Substitutions in a minibinder against a Capnocytophaga DUF4288 domain-containing protein

The site on this Capnocytophaga DUF4288 domain-containing protein posed a mixed chemical problem. A strand edge presented backbone groups for hydrogen bonding, while the adjacent helix displayed aromatic, small and charged side chains, and a 93-residue binder had to fit both surfaces at once. All structures and binding outcomes described here were computed rather than measured.

Target sequence: MNYYIALVLLETENLVSKVKTYDETTLSIKAFSVEQARELAIKYGKSCEANYKNGLGEDITIHFKQLIDVNQYLRDEYQDSVLELYSRHFEDLNSYSNFEKLYSK

Starting binder sequence: SNKATLDFTEFQKKYPPDTPAGAYALSMIKKIIILRNMIAEDGAEEDIVAALREKLKELFRLFPEAKAVFRQAGENDESPDVSRILLEVVDEN

Here is the predicted structure of the unmutated complex.
């Protein structure tokens, strides 16, 4: 069994106001392969889907938007106080700023 | 998804989500929704059903007003397994 980090994106829409919000959820997955980890991450994202009314009686829908990434990480019984689970590389600050703009709003 | 809508209108009036109690209730409800959806999509596996039952019992013990939400959900759920489990736990508690 290997350990994987997966990032899934959920979209929540208020069907009255038409406002959309986003949650990027981080998962730790035990799987035999990256392919299985990807399948488990997608299944988890779809399991988060829901329809509900909020405290104002407004209809809200949550749906799985996409799988962002899946990466293997190493875990053993001897861990430091800090364990790196995920890292994303950007070539320059402008690339990071453009990435941030795609996920903010 | 176009399943029966969970109606939190009255529950969240009593437990607003911006309060500690309301936030805690929502965290429990999120886990319940995930377990419900797993049963609806993949079937009523024993461990998942047991986890759903235990989470519902805990929620109803701490927040009895949530029973009305999940009674309505159970009555309107398209999954016979989910409907049965929700109504059984509501009636037992």
């Amino acid at each position: 069994m290997n350990y994987y980090i997966a990032l899934v994106l959920l979209e929540t829409e208020n069907l009255v106001s038409k406002v959309k919000t986003y949650d990027e959820t981080t998962l730790s997955i035990k799987a035999f392969s990256v392919e299985q980890a990807r399948e488990l991450a997608i299944k988890y994202g779809k399991s988060c889907e829901a329809n509900y009314k909020n405290g104002l009686g407004e209809d809200i829908t949550i749906h799985f938007k996409q799988l962002i990434d899946v990466n293997q990480y190493l875990r053993d019984e001897y861990q430091d106080s800090v364990l790196e689970l995920y890292s994303r590389h950007f070539e320059d600050l402008n690339s990071y700023s453009n990435f941030e703009k795609l996920y903010s709003k | 998804s176009n399943k029966a809508t969970l109606d939190f209108t009255e529950f969240q009036k009593k437990y607003p989500p911006d309060t500690p109690a309301g936030a805690y209730a929502l965290s429990m409800i999120k886990k319940i929704i995930i377990l419900r959806n797993m049963i609806a999509e993949d079937g009523a596996e024993e461990d998942i059903v047991a986890a759903l039952r235990e989470k519902l019992k805990e929620l109803f013990r701490l927040f009895p007003e949530a029973k009305a939400v999940f009674r309505q959900a159970g009555e309107n759920d398209e999954s016979p397994d989910v409907s049965r489990i929700l109504l059984e736990v509501v009636d037992e508690n």

Each variant was made from, and compared with, the baseline, meaning the best design up to that point.

1. L6Q replaced a leucine in the binder's first strand whose backbone hydrogen-bonded to target N51 and K53. The variant scored below the starting design and was set aside. It had no reliable placement on the target. Glutamine can form the same backbone bonds, so the loss may reflect a need for a nonpolar side chain to steady this strand.

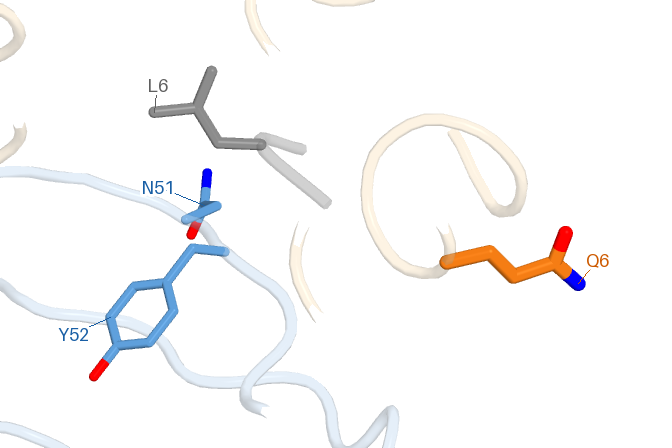
L6Q near target N51 and Y52, with the old side chain in gray, the new one in orange and target residues in blue. Only one of the repeated predictions is pictured each time, with dashes for its possible hydrogen bonds; the description keeps to bonds found in a majority of the models.

2. I34W enlarged a residue in the binder's second helix that lay against target Y44, S47 and C48. By the model, binding was about as likely as before, and I34 was retained. Tryptophan met the same residues, suggesting that extra bulk offered little here.

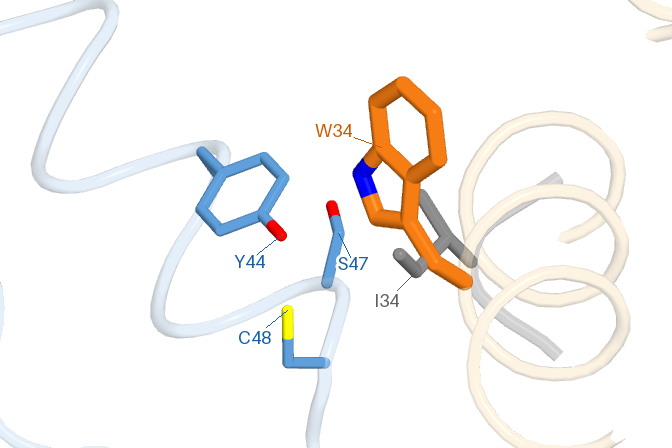
I34W beside target Y44, S47 and C48.

3. T9L changed a threonine in the binder's first helix that hydrogen-bonded to the backbone of target N54 and touched G57. This variant was expected to be a weaker binder and was dropped. Its bound position was uncertain. Leucine, larger and without a hydroxyl, probably suited this stretch of polar backbone poorly.

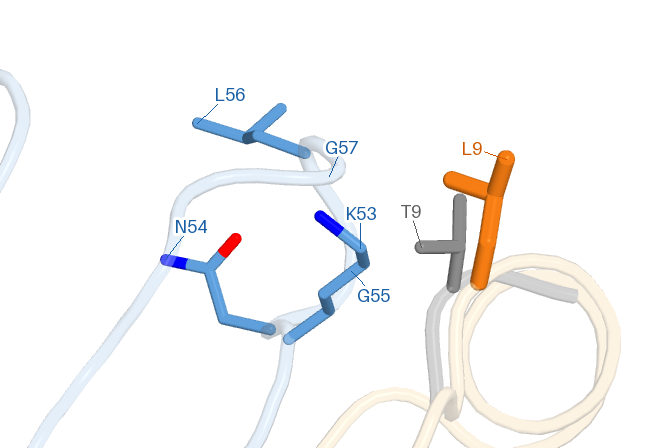
T9L beside target residues K53 to G57.

4. T5D placed an acid in the binder's first strand, where threonine had rested against target Y52. The variant scored above the baseline and replaced it. D5 only grazed target N51, so direct contacts did not explain the gain.

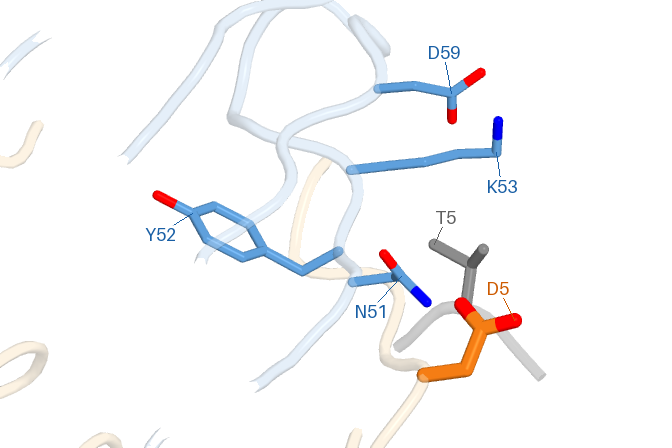
T5D with target N51, Y52, K53 and D59.

5. T9L was made again, now alongside D5, removing the threonine that bonded to the target N54 backbone and touched G57. The model rated this variant far less likely to bind, and T9 stayed. No dependable complex emerged, again suggesting a poor fit for leucine, whichever of the two residues occupied position 5.

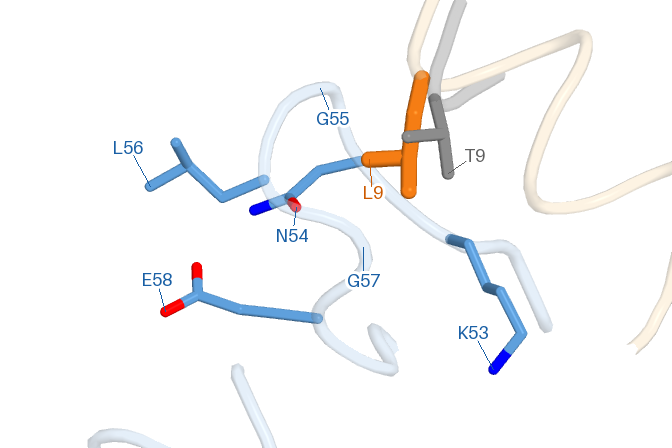
T9L beside target residues K53 to E58.

6. D7G/D42N removed two binder acids: D7 in the first strand lay against target K53, and D42 in the second helix formed a salt bridge with target K43. The pair scored far below the baseline and was discarded. The binding arrangement was unresolved. Glycine may have loosened the strand, and asparagine lacks the charge for a salt bridge, but the effects could not be separated.

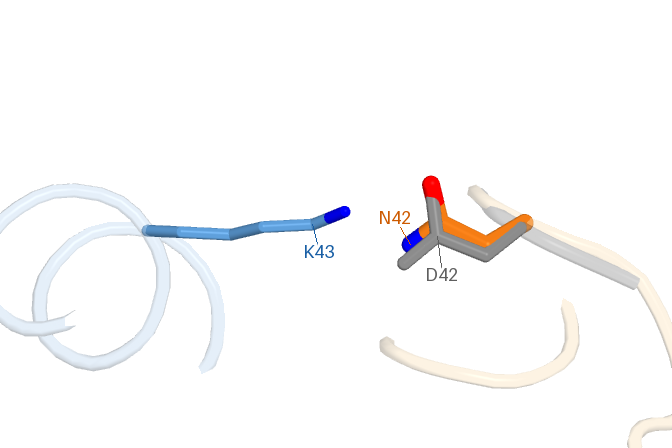
D42N near target K43.

7. F8W enlarged a binder loop residue that contacted target Y52 and shared a backbone hydrogen bond with K53. A much weaker binder was expected, so the baseline stood. The model could not place the variant with confidence, possibly because the indole was too large for the space beside Y52.

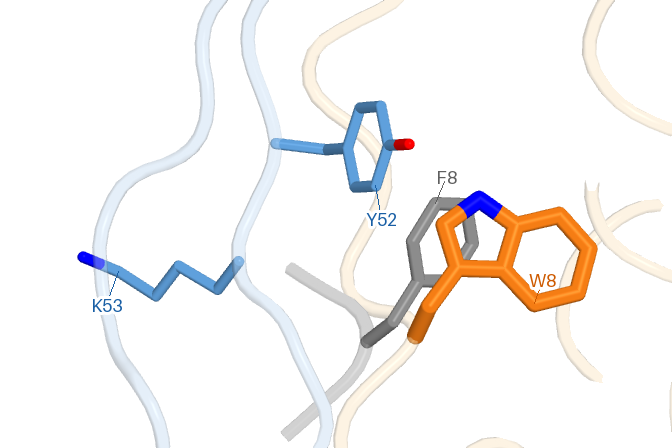
F8W beside target Y52 and K53.

8. T9S removed a methyl group from the binder threonine that bonded to the target N54 backbone and touched G57. It scored about level with the baseline and was not adopted. Serine instead made a backbone hydrogen bond with target K53. A small polar residue therefore seemed to matter more than threonine's exact contacts.

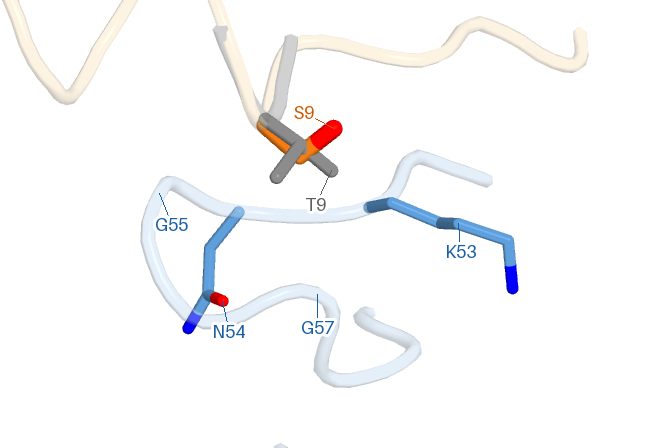
T9S with target K53, N54, G55 and G57.

9. L6D introduced a charge where the binder's strand paired with target N51 and K53. Binding was far less likely by the model, and L6 was kept. As with glutamine, no clear docking position was found. Aspartate is a poor strand former and lacks leucine's nonpolar surface, either of which could have undermined the pairing.

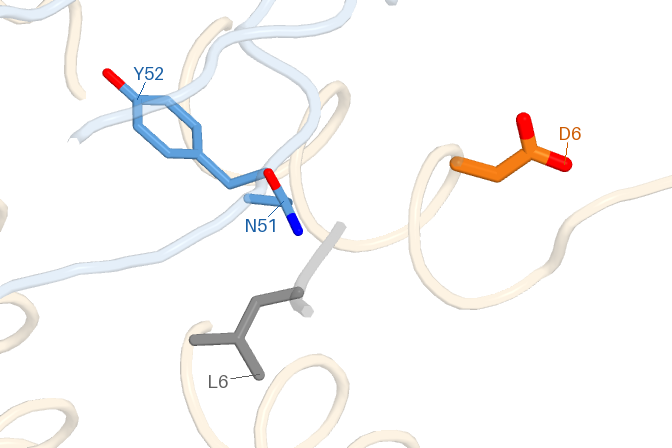
L6D near target N51 and Y52.

10. I34P put proline into the binder's second helix, where isoleucine contacted target Y44, S47 and C48. The variant was expected to be a much stronger binder and became the baseline, carrying T5D/I34P. P34 kept the same partners. Elsewhere, binder K3 and K30 gained salt bridges with target E49 and D23, respectively, and binder I33 reached target C48, while binder T9 lost contact with G57. Proline often disrupts helices, but here its compact, rigid ring may have adjusted how the helix sat on the target.

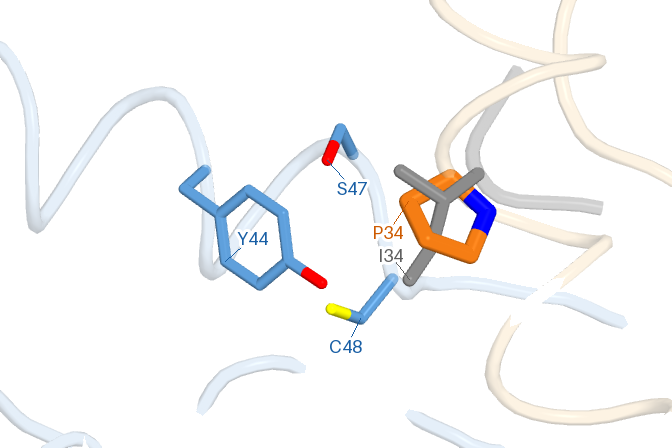
I34P beside target Y44, S47 and C48.

11. E10K reversed the charge of a residue in the binder's first helix that had no persistent target contact. Expected binding was essentially unchanged, and E10 remained. Lysine also found no lasting partner, which probably explained the indifference to charge.

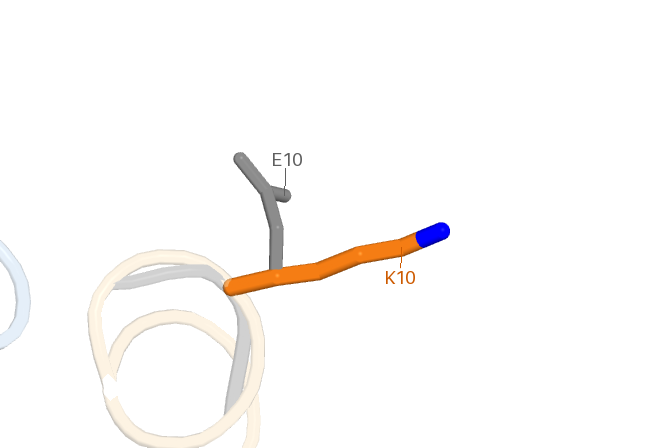
E10K, with no target residue close enough to be drawn.

12. L6V/D42K altered both the binder leucine paired with target N51 and K53 and the aspartate bridged to target K43. This variant scored far below the baseline and was not kept. V6 preserved the backbone bonds, whereas K42 lay against K43, bringing positive charges together. New contacts from binder T9 and K13 to target G55, and from binder Q12 to target N54, did not compensate. Repulsion was a plausible cause, although a cost from valine could not be excluded.

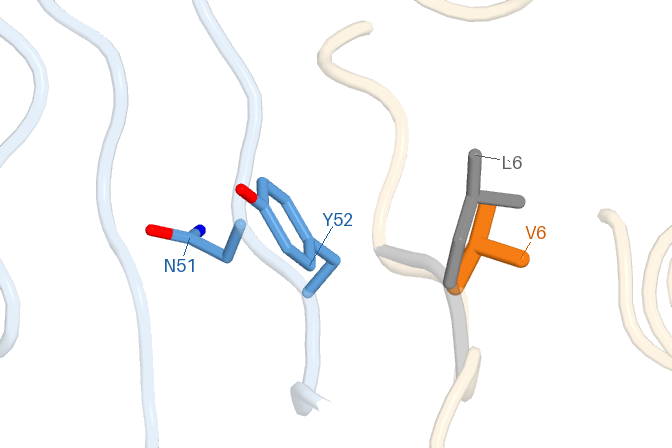
L6V near target N51 and Y52.

13. T9H/P34G replaced the binder threonine bonded to the target N54 backbone and the proline nestled against target Y44, S47 and C48. By the model, the variant was far less likely to bind, and both substitutions were dropped. No trustworthy placement was obtained. Histidine may have crowded the target backbone and glycine may have loosened the helix, but this pair alone could not apportion the loss.

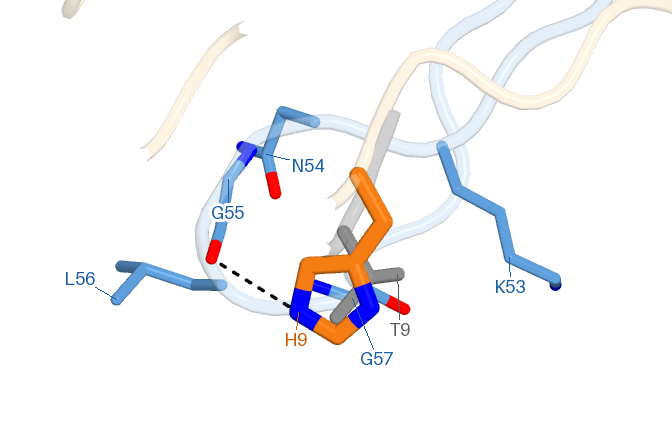
T9H beside target residues K53 to G57.

14. P34G alone removed the binder ring that contacted target Y44, S47 and C48. It scored far below the baseline, which kept P34. The complex was again poorly defined, so glycine sufficed for a large loss and the effect of T9H remained unknown. Flexible and without a side chain, glycine presumably supplied neither the packing shared by isoleucine, tryptophan and proline nor proline's rigidity.

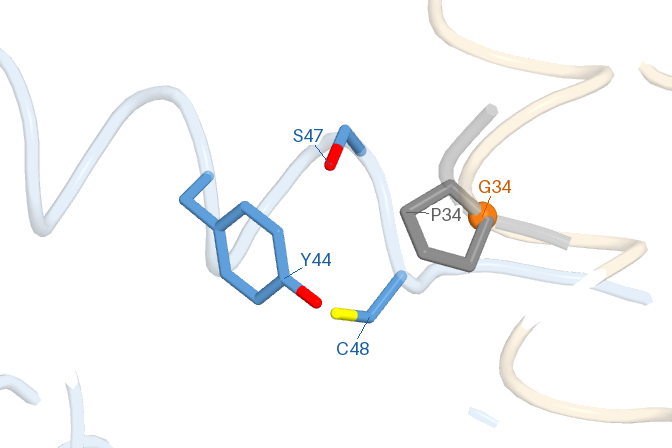
P34G beside target Y44, S47 and C48.

15. D5Y/M38W introduced aromatic rings at binder D5, which grazed target N51, and at M38 in the second helix, which lay against target Y44 and S47. The variant was expected to be a weaker binder and was set aside. Y5 made fuller contact with N51, W38 met target K43 in place of methionine's partners, and the bridge from binder K30 to target D23 disappeared. Lost packing on Y44 and S47 may have contributed, but neither substitution was tested alone.

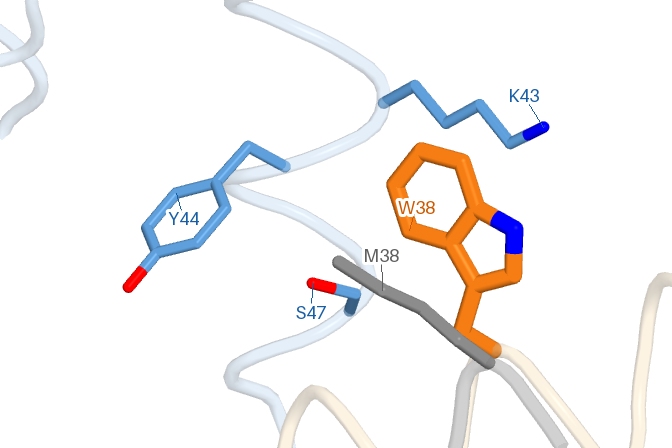
M38W with target K43, Y44 and S47.

16. D5N neutralized the binder aspartate that lightly touched target N51. The model found binding about equally likely, and D5 was retained. Asparagine made similarly slight contact, suggesting that aspartate's advantage over threonine did not depend on charge. Their shared shape or backbone preferences may have mattered more.

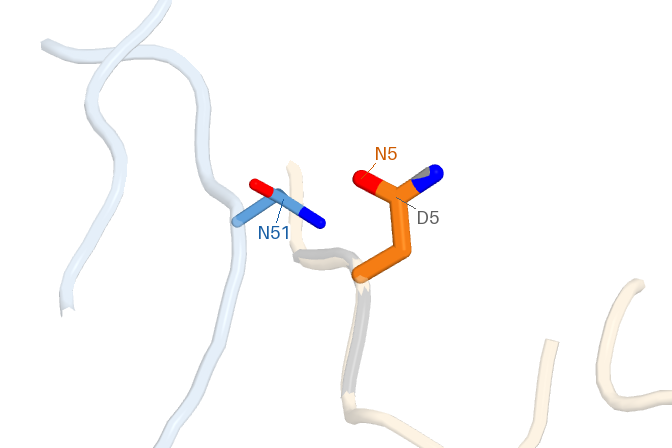
D5N near target N51.

17. F8L/D77T changed two binder loop residues: F8 contacted target Y52 and bonded to the K53 backbone, while D77 had no stable target contact. The variant scored above the baseline and replaced it. L8 kept both interactions, T77 found no steady partner, and the bridge from binder K30 to target D23 was lost. Leucine may have fitted beside Y52 more easily, consistent with the result for bulky tryptophan, but the gain could not be assigned to either substitution.

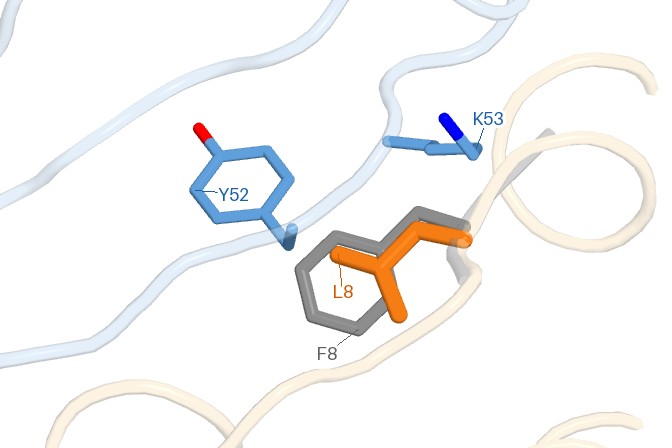
F8L beside target Y52 and K53.

The best design was variant 17, carrying T5D/F8L/I34P/D77T. It scored far above the starting design, and its interface was predicted with confidence.

Final binder sequence: SNKADLDLTEFQKKYPPDTPAGAYALSMIKKIIPLRNMIAEDGAEEDIVAALREKLKELFRLFPEAKAVFRQAGENTESPDVSRILLEVVDEN

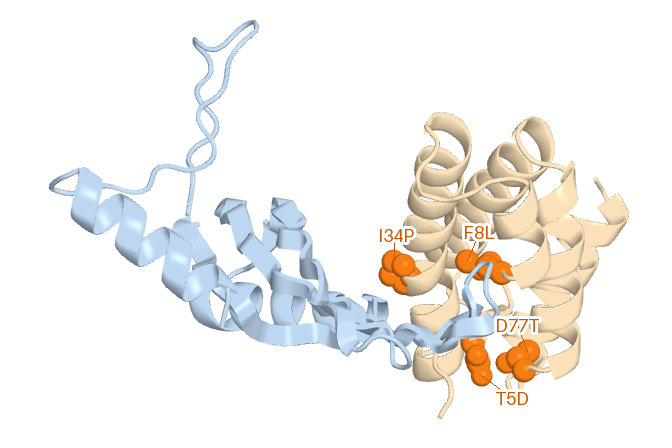
The whole final complex, with the target in pale blue, the binder in pale orange and side chains that differ from the start as orange spheres.

Along the target's strand edge, the predictions favored backbone pairing from binder A4, L6 and L8 to target N51 and K53, flanked by hydrogen bonds from binder T9 and Q12 to the backbone of target N54 and G55. The preferred binder side chains were aspartate or asparagine at position 5, leucine at 6, a moderately sized hydrophobic residue at 8 against target Y52, and a small hydroxyl-bearing residue at 9.

At the target's helix, they favored proline at binder position 34 against Y44, S47 and C48, supported by packing from binder I33 and M38 and by hydrogen bonds from binder N37 to the backbone of target S47 and E49. Binder K3 and D42 complemented the charges of target E49 and K43, whereas the bridge to target D23 appeared dispensable. The predictions argued against glutamine or aspartate at binder position 6, tryptophan at 8, leucine at 9 and glycine at 34. Less certainly, because the evidence came only from paired substitutions, they also disfavored neutralizing or reversing the charge at 42, glycine at 7, and large aromatic residues at 5 and 38.